The target is a bacterial ABM domain-containing protein.

Target sequence: MFARVITVHAQPGKIDEAATVYRDSIIPAAKNQKGFKDAMLLTDPVTGKGISVTLWETEADQKASEASGYVSQQLAKIVPLLAGPPVRESFVVSAKG

Starting nanobody, numbered sequentially along the chain: DVQLQASGGGSVQAGGSLRLSCVASQNIYSFLWSGWYRQVPGSQRERVALIAGDKGSYAGSVEGRFTISRDNAKNSIYLQMNNLKPEDSAVYYCRAQGNGDYWGQGTQVTVSS

Co-folded model of the target and the binder:
């Protein structure tokens, strides 16, 4: 199982709006992607930092979601709320509870 | 291994327009986002504009004057800069996030009053 981690910083006062978009639009779209397993958004309302963790069955499924332009389309929904660029990282899920 | 080539800088009087171009060596539709940054000597690079999908976002100082766009068929990202001001003078860099973090070499924009 593989994880894509995207870190963002929202503009002042915009983190709650970004979280609403994540819940109501980004998560539903992710559920339609091949190999999608789970998603969570962690937020720090003091700093406006957000961390999206999405889990994928295989590395191939994760990579295909990027190669198709799907991830860029989801980022488009929140880019107007951000203060800076999203940062993307990938991990193997070595343990999960 | 991804190359970004920026061009279109130059000198223009205040109120003028320029269009910057950034050509990628690979397709751009798989980039998570692309953007333009600028740097004045002695300062850090600052974000001018970002694009993800077809949605642009702008620094407040350029909003309403600059438009970021992309053309997937030409592997190109553009910055249309209208109503230029002397404070827009800087070296402009394109940037993209794909498998890695890619930067183009800069193109100088000089706006005279």
């Amino acid at each position: 199982m593989f994880a894509r981690v995207i870190t963002v910083h929202a503009q002042p006062g915009k983190i709650d709006e970004a979280a609403t978009v994540y819940r109501d639009s980004i998560i539903p779209a992710a559920k339609n992607q091949k190999g999608f397993k789970d998603a969570m958004l962690l937020t720090d309302p003091v700093t406006g930092k957000g961390i999206s963790v999405t889990l994928w069955e295989t590395e191939a499924d994760q990579k295909a979601s990027e190669a198709s332009g799907y991830v860029s389309q989801q980022l488009a929904k929140i880019v107007p709320l951000l203060a800076g660029p999203p940062v993307r990282e990938s991990f193997v899920v070595s343990a999960k509870g | 291994d991804v190359q970004l080539q920026a061009s279109g800088g130059g000198s223009v009087q205040a109120g003028g327009s320029l269009r910057l171009s950034c050509v990628a060596s690979q397709n751009i539709y798989s980039f998570l986002w692309s953007g333009w940054y600028r740097q004045v000597p002695g300062s850090q690079r600052e974000r001018v504009a970002l694009i993800a999908g077809d949605k642009g976002s702008y620094a407040g100082s350029v909003e309403g004057r600059f438009t970021i766009s992309r053309d997937n068929a030409k592997n190109s990202i553009y910055l249309q800069m209208n109503n230029l001001k002397p404070e827009d003078s800087a070296v402009y860099y394109c940037r993209a996030q794909g498998n890695g973090d890619y930067w183009g070499q800069g193109t100088q924009v000089t706006v005279s009053s």

All structures and binding outcomes here are computed predictions, and none was measured in an experiment.

The first variant, K55W in the nanobody's CDR2, was predicted to bind far worse than the starting design. K55 had rested against A76 and P80 in a helical stretch of the target, and with tryptophan there the complex could not be modelled reliably. Lysine's slender, flexible chain can lie along a surface that may be unable to accommodate a rigid indole.

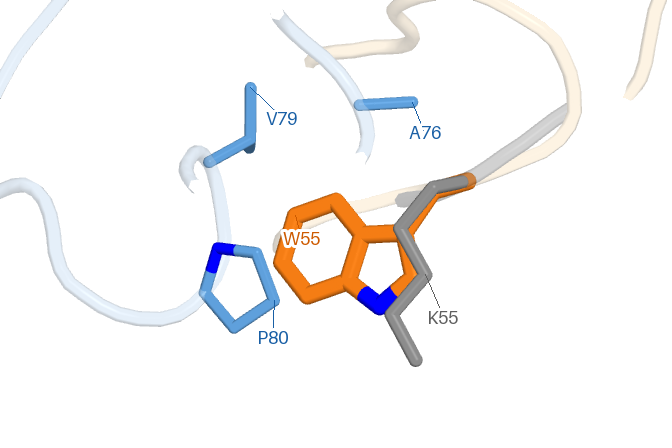
K55W near target A76, V79 and P80, with the old side chain in gray, the new one in orange and target residues in blue. These views use one predicted model apiece and draw its polar contacts as dashes; some don't hold up in repeat predictions, and the text doesn't count them.

S57Y, also in CDR2, was predicted to bind far worse than the starting design. The serine had touched target V79, whereas the tyrosine variant had no dependable placement on the target. A large ring probably needs more room than this site offers.

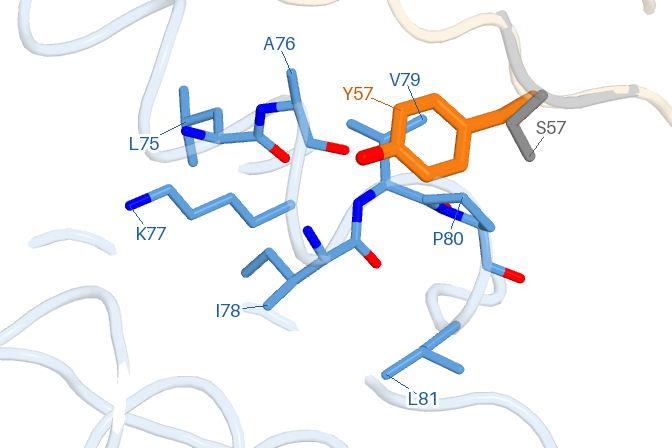
S57Y laid onto the earlier design's pose, beside target residues L75 to L81.

With A52V+Q97R, predicted binding was far worse, so the starting design remained the current lead. In CDR2, valine extended the alanine's contact with target L75 to S72, A76 and V79. In CDR3, glutamine had leaned on target R88, but arginine only grazed it and V87, plausibly because like charges repel. The binder's F31 also lost its backbone hydrogen bond to target S72. Either mutation could have been responsible.

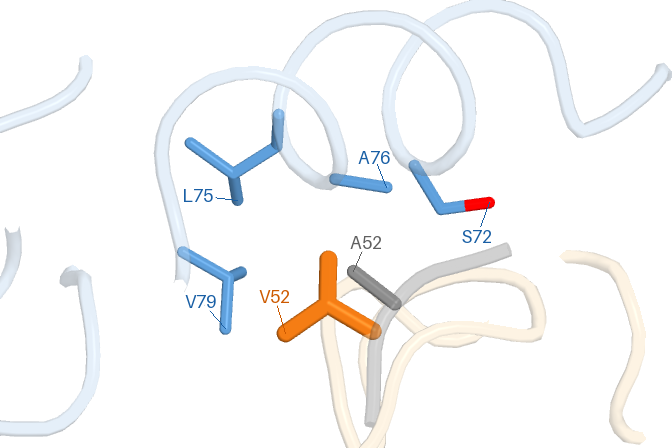
A52V among target S72, L75, A76 and V79.

F31I, in CDR1, was predicted to bind worse. The backbone of F31 had hydrogen-bonded to target S72, which isoleucine scarcely reached. Nearby, the binder's S30 shifted from target A67 to E66, and its L32 lost target L75. A β-branched side chain may have altered the loop's shape, which would explain how it disturbed a backbone contact.

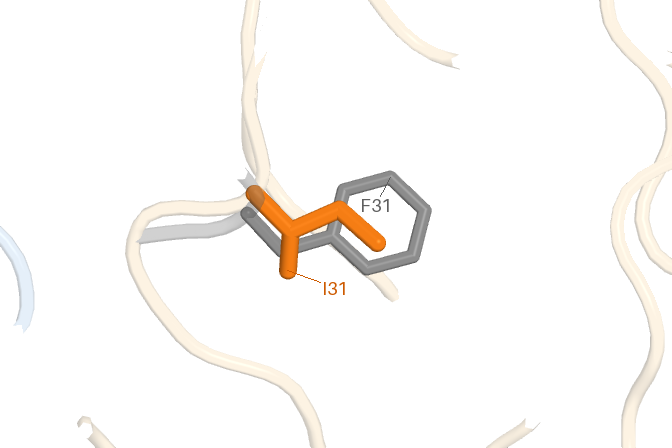
F31I, with no target residue close enough to be drawn.

L32P, next along CDR1, was predicted to bind better and became the current lead. Leucine had touched target E66, V71, L75 and R88, while proline kept only V71 and the backbone hydrogen bond to S72. The binder's F31 lost its bond to S72, but its R70 formed one, and its Q97 gained contact with target V87 and a bond to the backbone of R88. Proline restricts backbone motion, so it may have held the loop in a shape that seated the rest of the binder well.

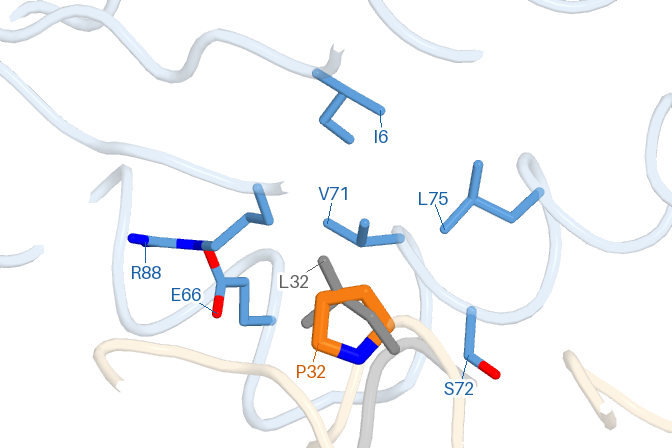
L32P with target E66, V71, S72, L75 and R88.

Y29S+Q97D was predicted to bind worse than the current lead. Y29, in CDR1, had lain against target S68, and serine made no lasting contact. Aspartate traded the glutamine's packing and hydrogen bond for a salt bridge with target R88, while the binder's N99 lost its hydrogen bond to that arginine. Since the charge pairing was chemically sensible, losing the tyrosine was a plausible cause, though the effects were not separated.

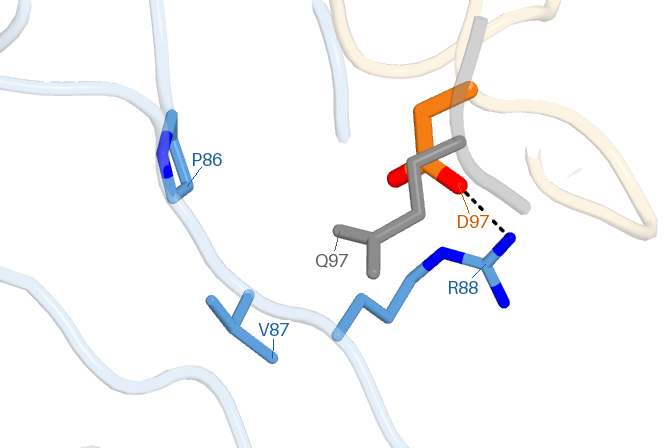
Q97D beside target P86, V87 and R88.

For S57N+Q97D, predicted binding was better, and both mutations joined L32P in the current lead. Serine had by now only brushed target V79, whereas asparagine lay against it and hydrogen-bonded to the backbones of V79 and L82. A short amide suits the exposed backbone where a helix gives way to a loop. D97 again paired with target R88, and the binder's F31 regained its bond to target S72, although its G53 lost a backbone-to-backbone bond there. The different results with Q97D pointed to its partner mutations, but did not establish what aspartate contributed alone.

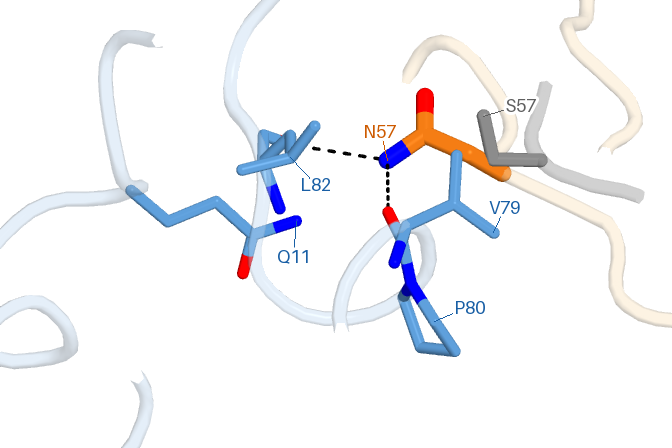
S57N with target Q11, V79, P80 and L82.

Y29S+W33F, both in CDR1, was predicted to bind far worse. In the current lead, Y29 lay over target S68 and G69 and hydrogen-bonded to Q73 and the S68 backbone, while serine only skimmed that region. W33 had covered target P85 and P86 and bonded to the P86 backbone. Phenylalanine, which is smaller and lacks the indole NH, retained only packing against P86. Either loss could have mattered.

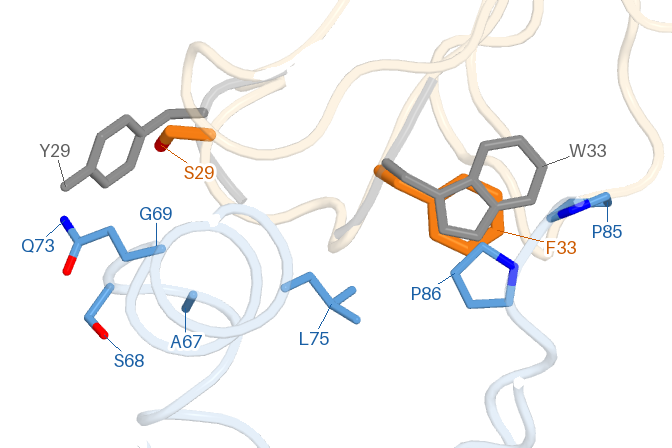
Y29S+W33F with target A67, S68, G69, Q73, P85 and P86.

The conservative CDR2 mutation L50M was predicted to bind far worse. Leucine had touched target P85, and methionine reached both P85 and P86, while the binder's A52 lost target V79. These modest changes did not explain so large a drop, though compact leucine may fit better than flexible methionine.

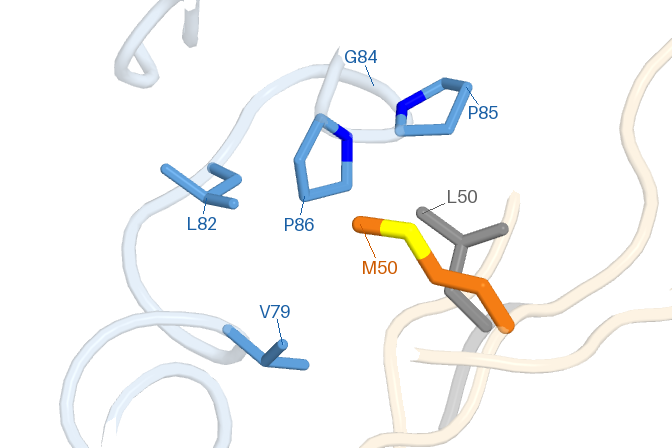
L50M near target V79, L82, G84, P85 and P86.

W33L+D97Y was also predicted to bind far worse. No trustworthy complex emerged, so the new contacts were unknown. Leucine could not supply the tryptophan's hydrogen bond to target P86 or its broad face against the prolines, and tyrosine lacked the charge that had paired D97 with target R88. The damage could not be assigned to one position.

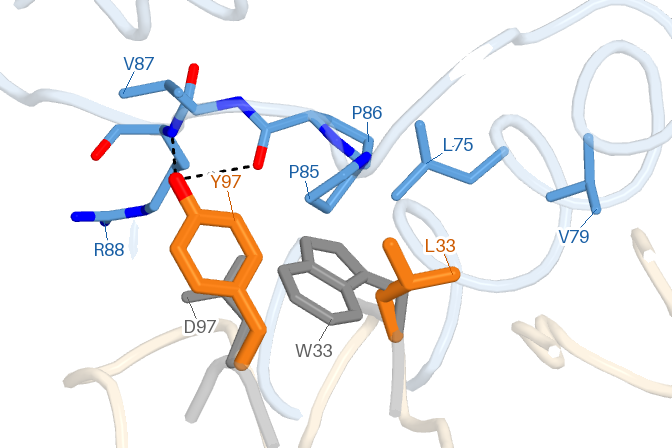
W33L+D97Y with target P85, P86, V87 and R88.

Predicted binding was far worse for F31L+A52G, whose position on the target was uncertain. F31 had bonded through its backbone to target S72, and the methyl group of A52 had nestled among target L75, A76 and V79. Glycine removed that methyl and probably loosened CDR2, while leucine may have reshaped CDR1.

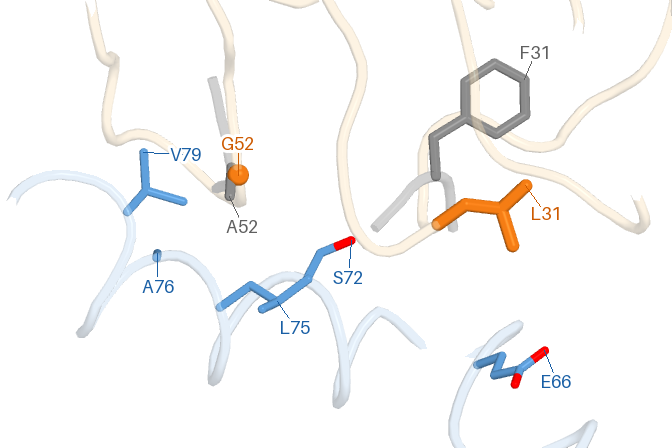
F31L+A52G with target E66, S72, L75, A76 and V79.

D97V on its own was predicted to bind far worse. Valine touched target P85 instead of forming the salt bridge to R88, and over in CDR1, Y29 lost its contacts with target S68, G69 and Q73. This single mutation suggested that position 97 needed a polar partner for the arginine, as glutamine and aspartate had both been, and that losing it could shift the whole binder.

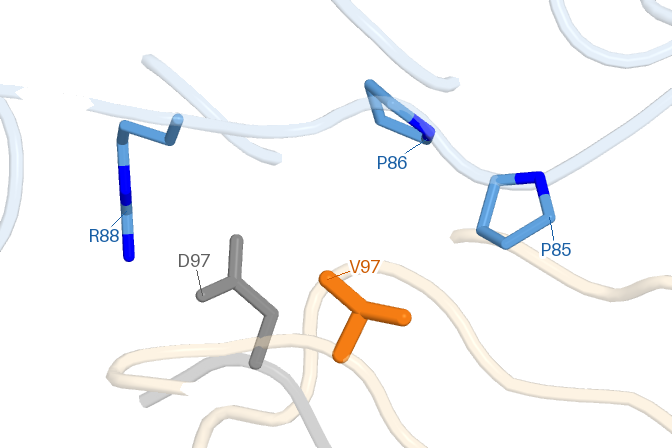
D97V near target P85, P86 and R88.

The N57Y variant was predicted to bind far worse, and could not be placed with any certainty. It gave up the amide that had bonded to the backbones of target V79 and L82. Because tyrosine had fared just as poorly in place of serine, its bulk was probably a problem in addition to the lost bonds.

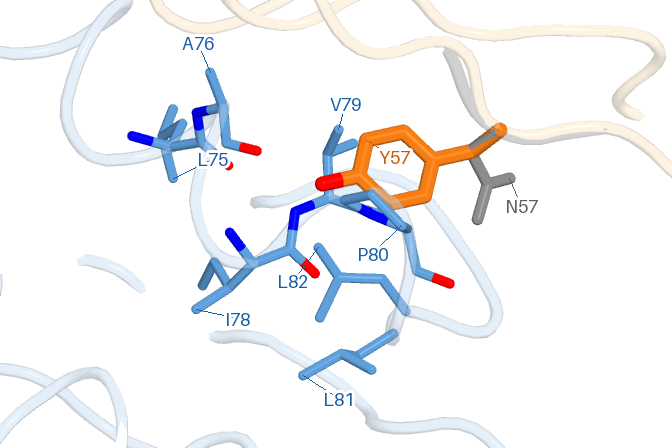
N57Y laid onto the earlier design's pose, near target V79, P80 and L82.

N57F+R95M likewise gave far worse predicted binding, with no reliable model of the complex. Phenylalanine had no side-chain donor for the backbones of target V79 and L82, and R95, in CDR3, had made only glancing contact with target P85. The result fitted the earlier trouble with rings at position 57, although removing the arginine may have contributed.

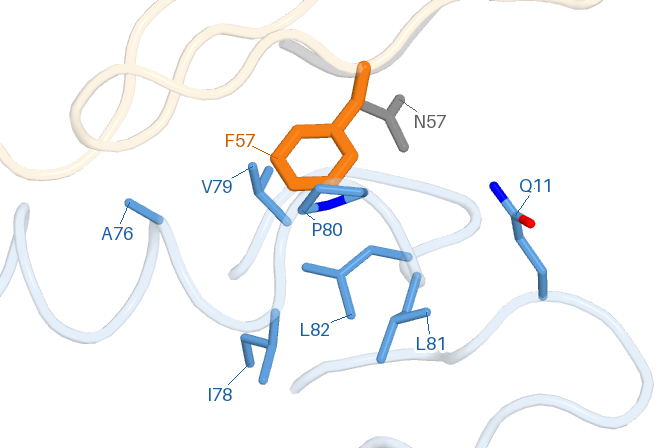
N57F laid onto the earlier design's pose, near target Q11, V79, P80 and L82.

G98A+N99D, in CDR3, was predicted to bind better, and both mutations were carried into the current lead. The contacts did not reveal why: alanine kept the glycine's backbone hydrogen bond to target R88, and aspartate, like asparagine, hardly touched that residue. Alanine may have stiffened the loop, and the added negative charge may have attracted the arginine from a distance, but neither mutation was tested alone.

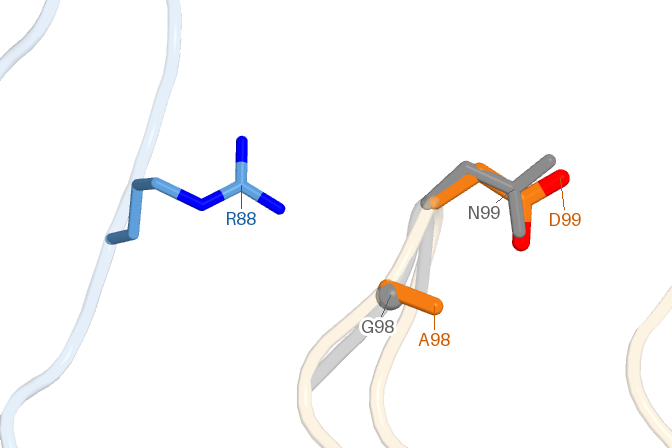
G98A+N99D beside target R88.

G56S+N57K, in CDR2, was predicted to bind far worse than the current lead and yielded no credible binding arrangement. G56 had sat at the edge of contact with target V79 and P80, where serine may have restricted the loop. Lysine can donate hydrogen bonds, but it was probably too long to reproduce those from N57 to target V79 and L82.

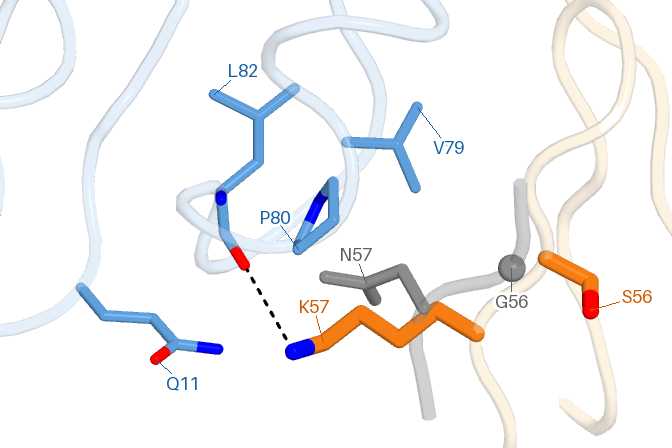
G56S+N57K with target Q11, V79, P80 and L82.

L50Y+K55Y was predicted to bind far worse. L50 had rested on target G84 and P85, and tyrosine added V79, P86 and a hydrogen bond to the G84 backbone. At position 55, tyrosine kept target A76 but lost P80. The binder's A52 also lost target A76 and V79, and its N57 stopped packing against V79. The rings may have pushed CDR2 off the helix, so that new contacts came at the expense of established ones.

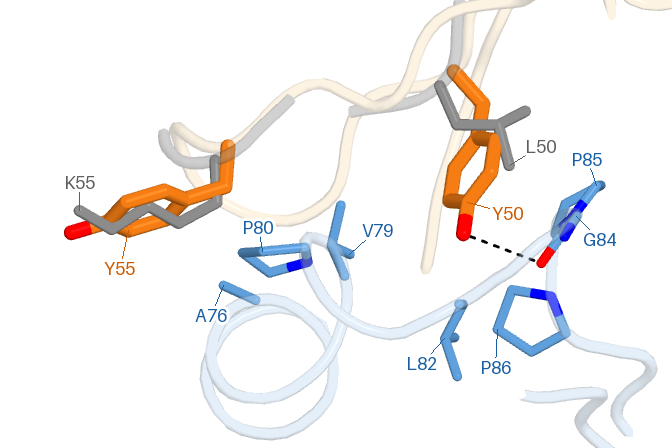
L50Y+K55Y with target A76, V79, P80, G84, P85 and P86.

The best design overall carried L32P+S57N+Q97D+G98A+N99D. It was predicted to bind far better than the starting nanobody, and its interface was modelled with confidence.

Final sequence: DVQLQASGGGSVQAGGSLRLSCVASQNIYSFPWSGWYRQVPGSQRERVALIAGDKGNYAGSVEGRFTISRDNAKNSIYLQMNNLKPEDSAVYYCRADADGDYWGQGTQVTVSS

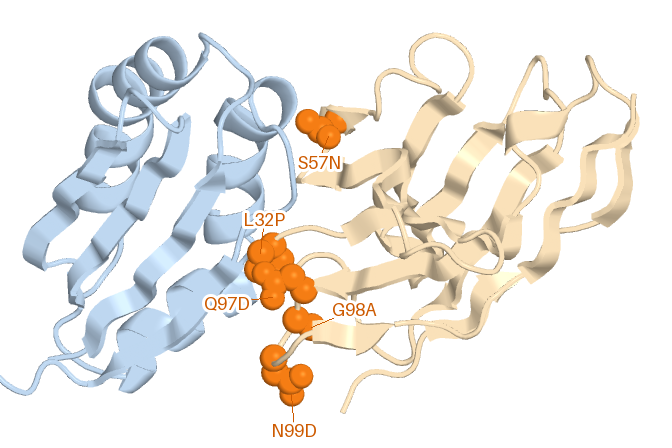
The final complex, with the target in pale blue, the binder in pale orange and side chains that differ from the start as orange spheres.

The predictions favor a binder that follows the target's surface from A67 to P80, covers the loop containing P85 and P86, and meets R88 with negative charge. In CDR1, they favor tyrosine at 29 for target S68, G69 and Q73, and phenylalanine at 31 and proline at 32, whose backbones bond to target S72. Tryptophan at 33 supplies both a flat face for the target's prolines and a donor for the P86 backbone, though it was only ever replaced alongside another mutation.

In CDR2, the favored side chains are compact or slender: leucine at 50 against target G84 and P85, alanine at 52 among L75, A76 and V79, lysine at 55 along A76 and P80, and asparagine at 57 for the backbones of V79 and L82. In CDR3, the predictions favor aspartate at 97 for the salt bridge to target R88, with alanine at 98 and aspartate at 99 supported as a pair.

They argue against aromatic rings at binder positions 55 and 57, methionine at 50, isoleucine at 31 and valine at 97. With less certainty, they also discourage tyrosine at 50 and a positive charge facing target R88. Throughout, a side chain that touched more of the target did not necessarily improve predicted binding, and how it affected its neighbors' contacts often seemed to matter more.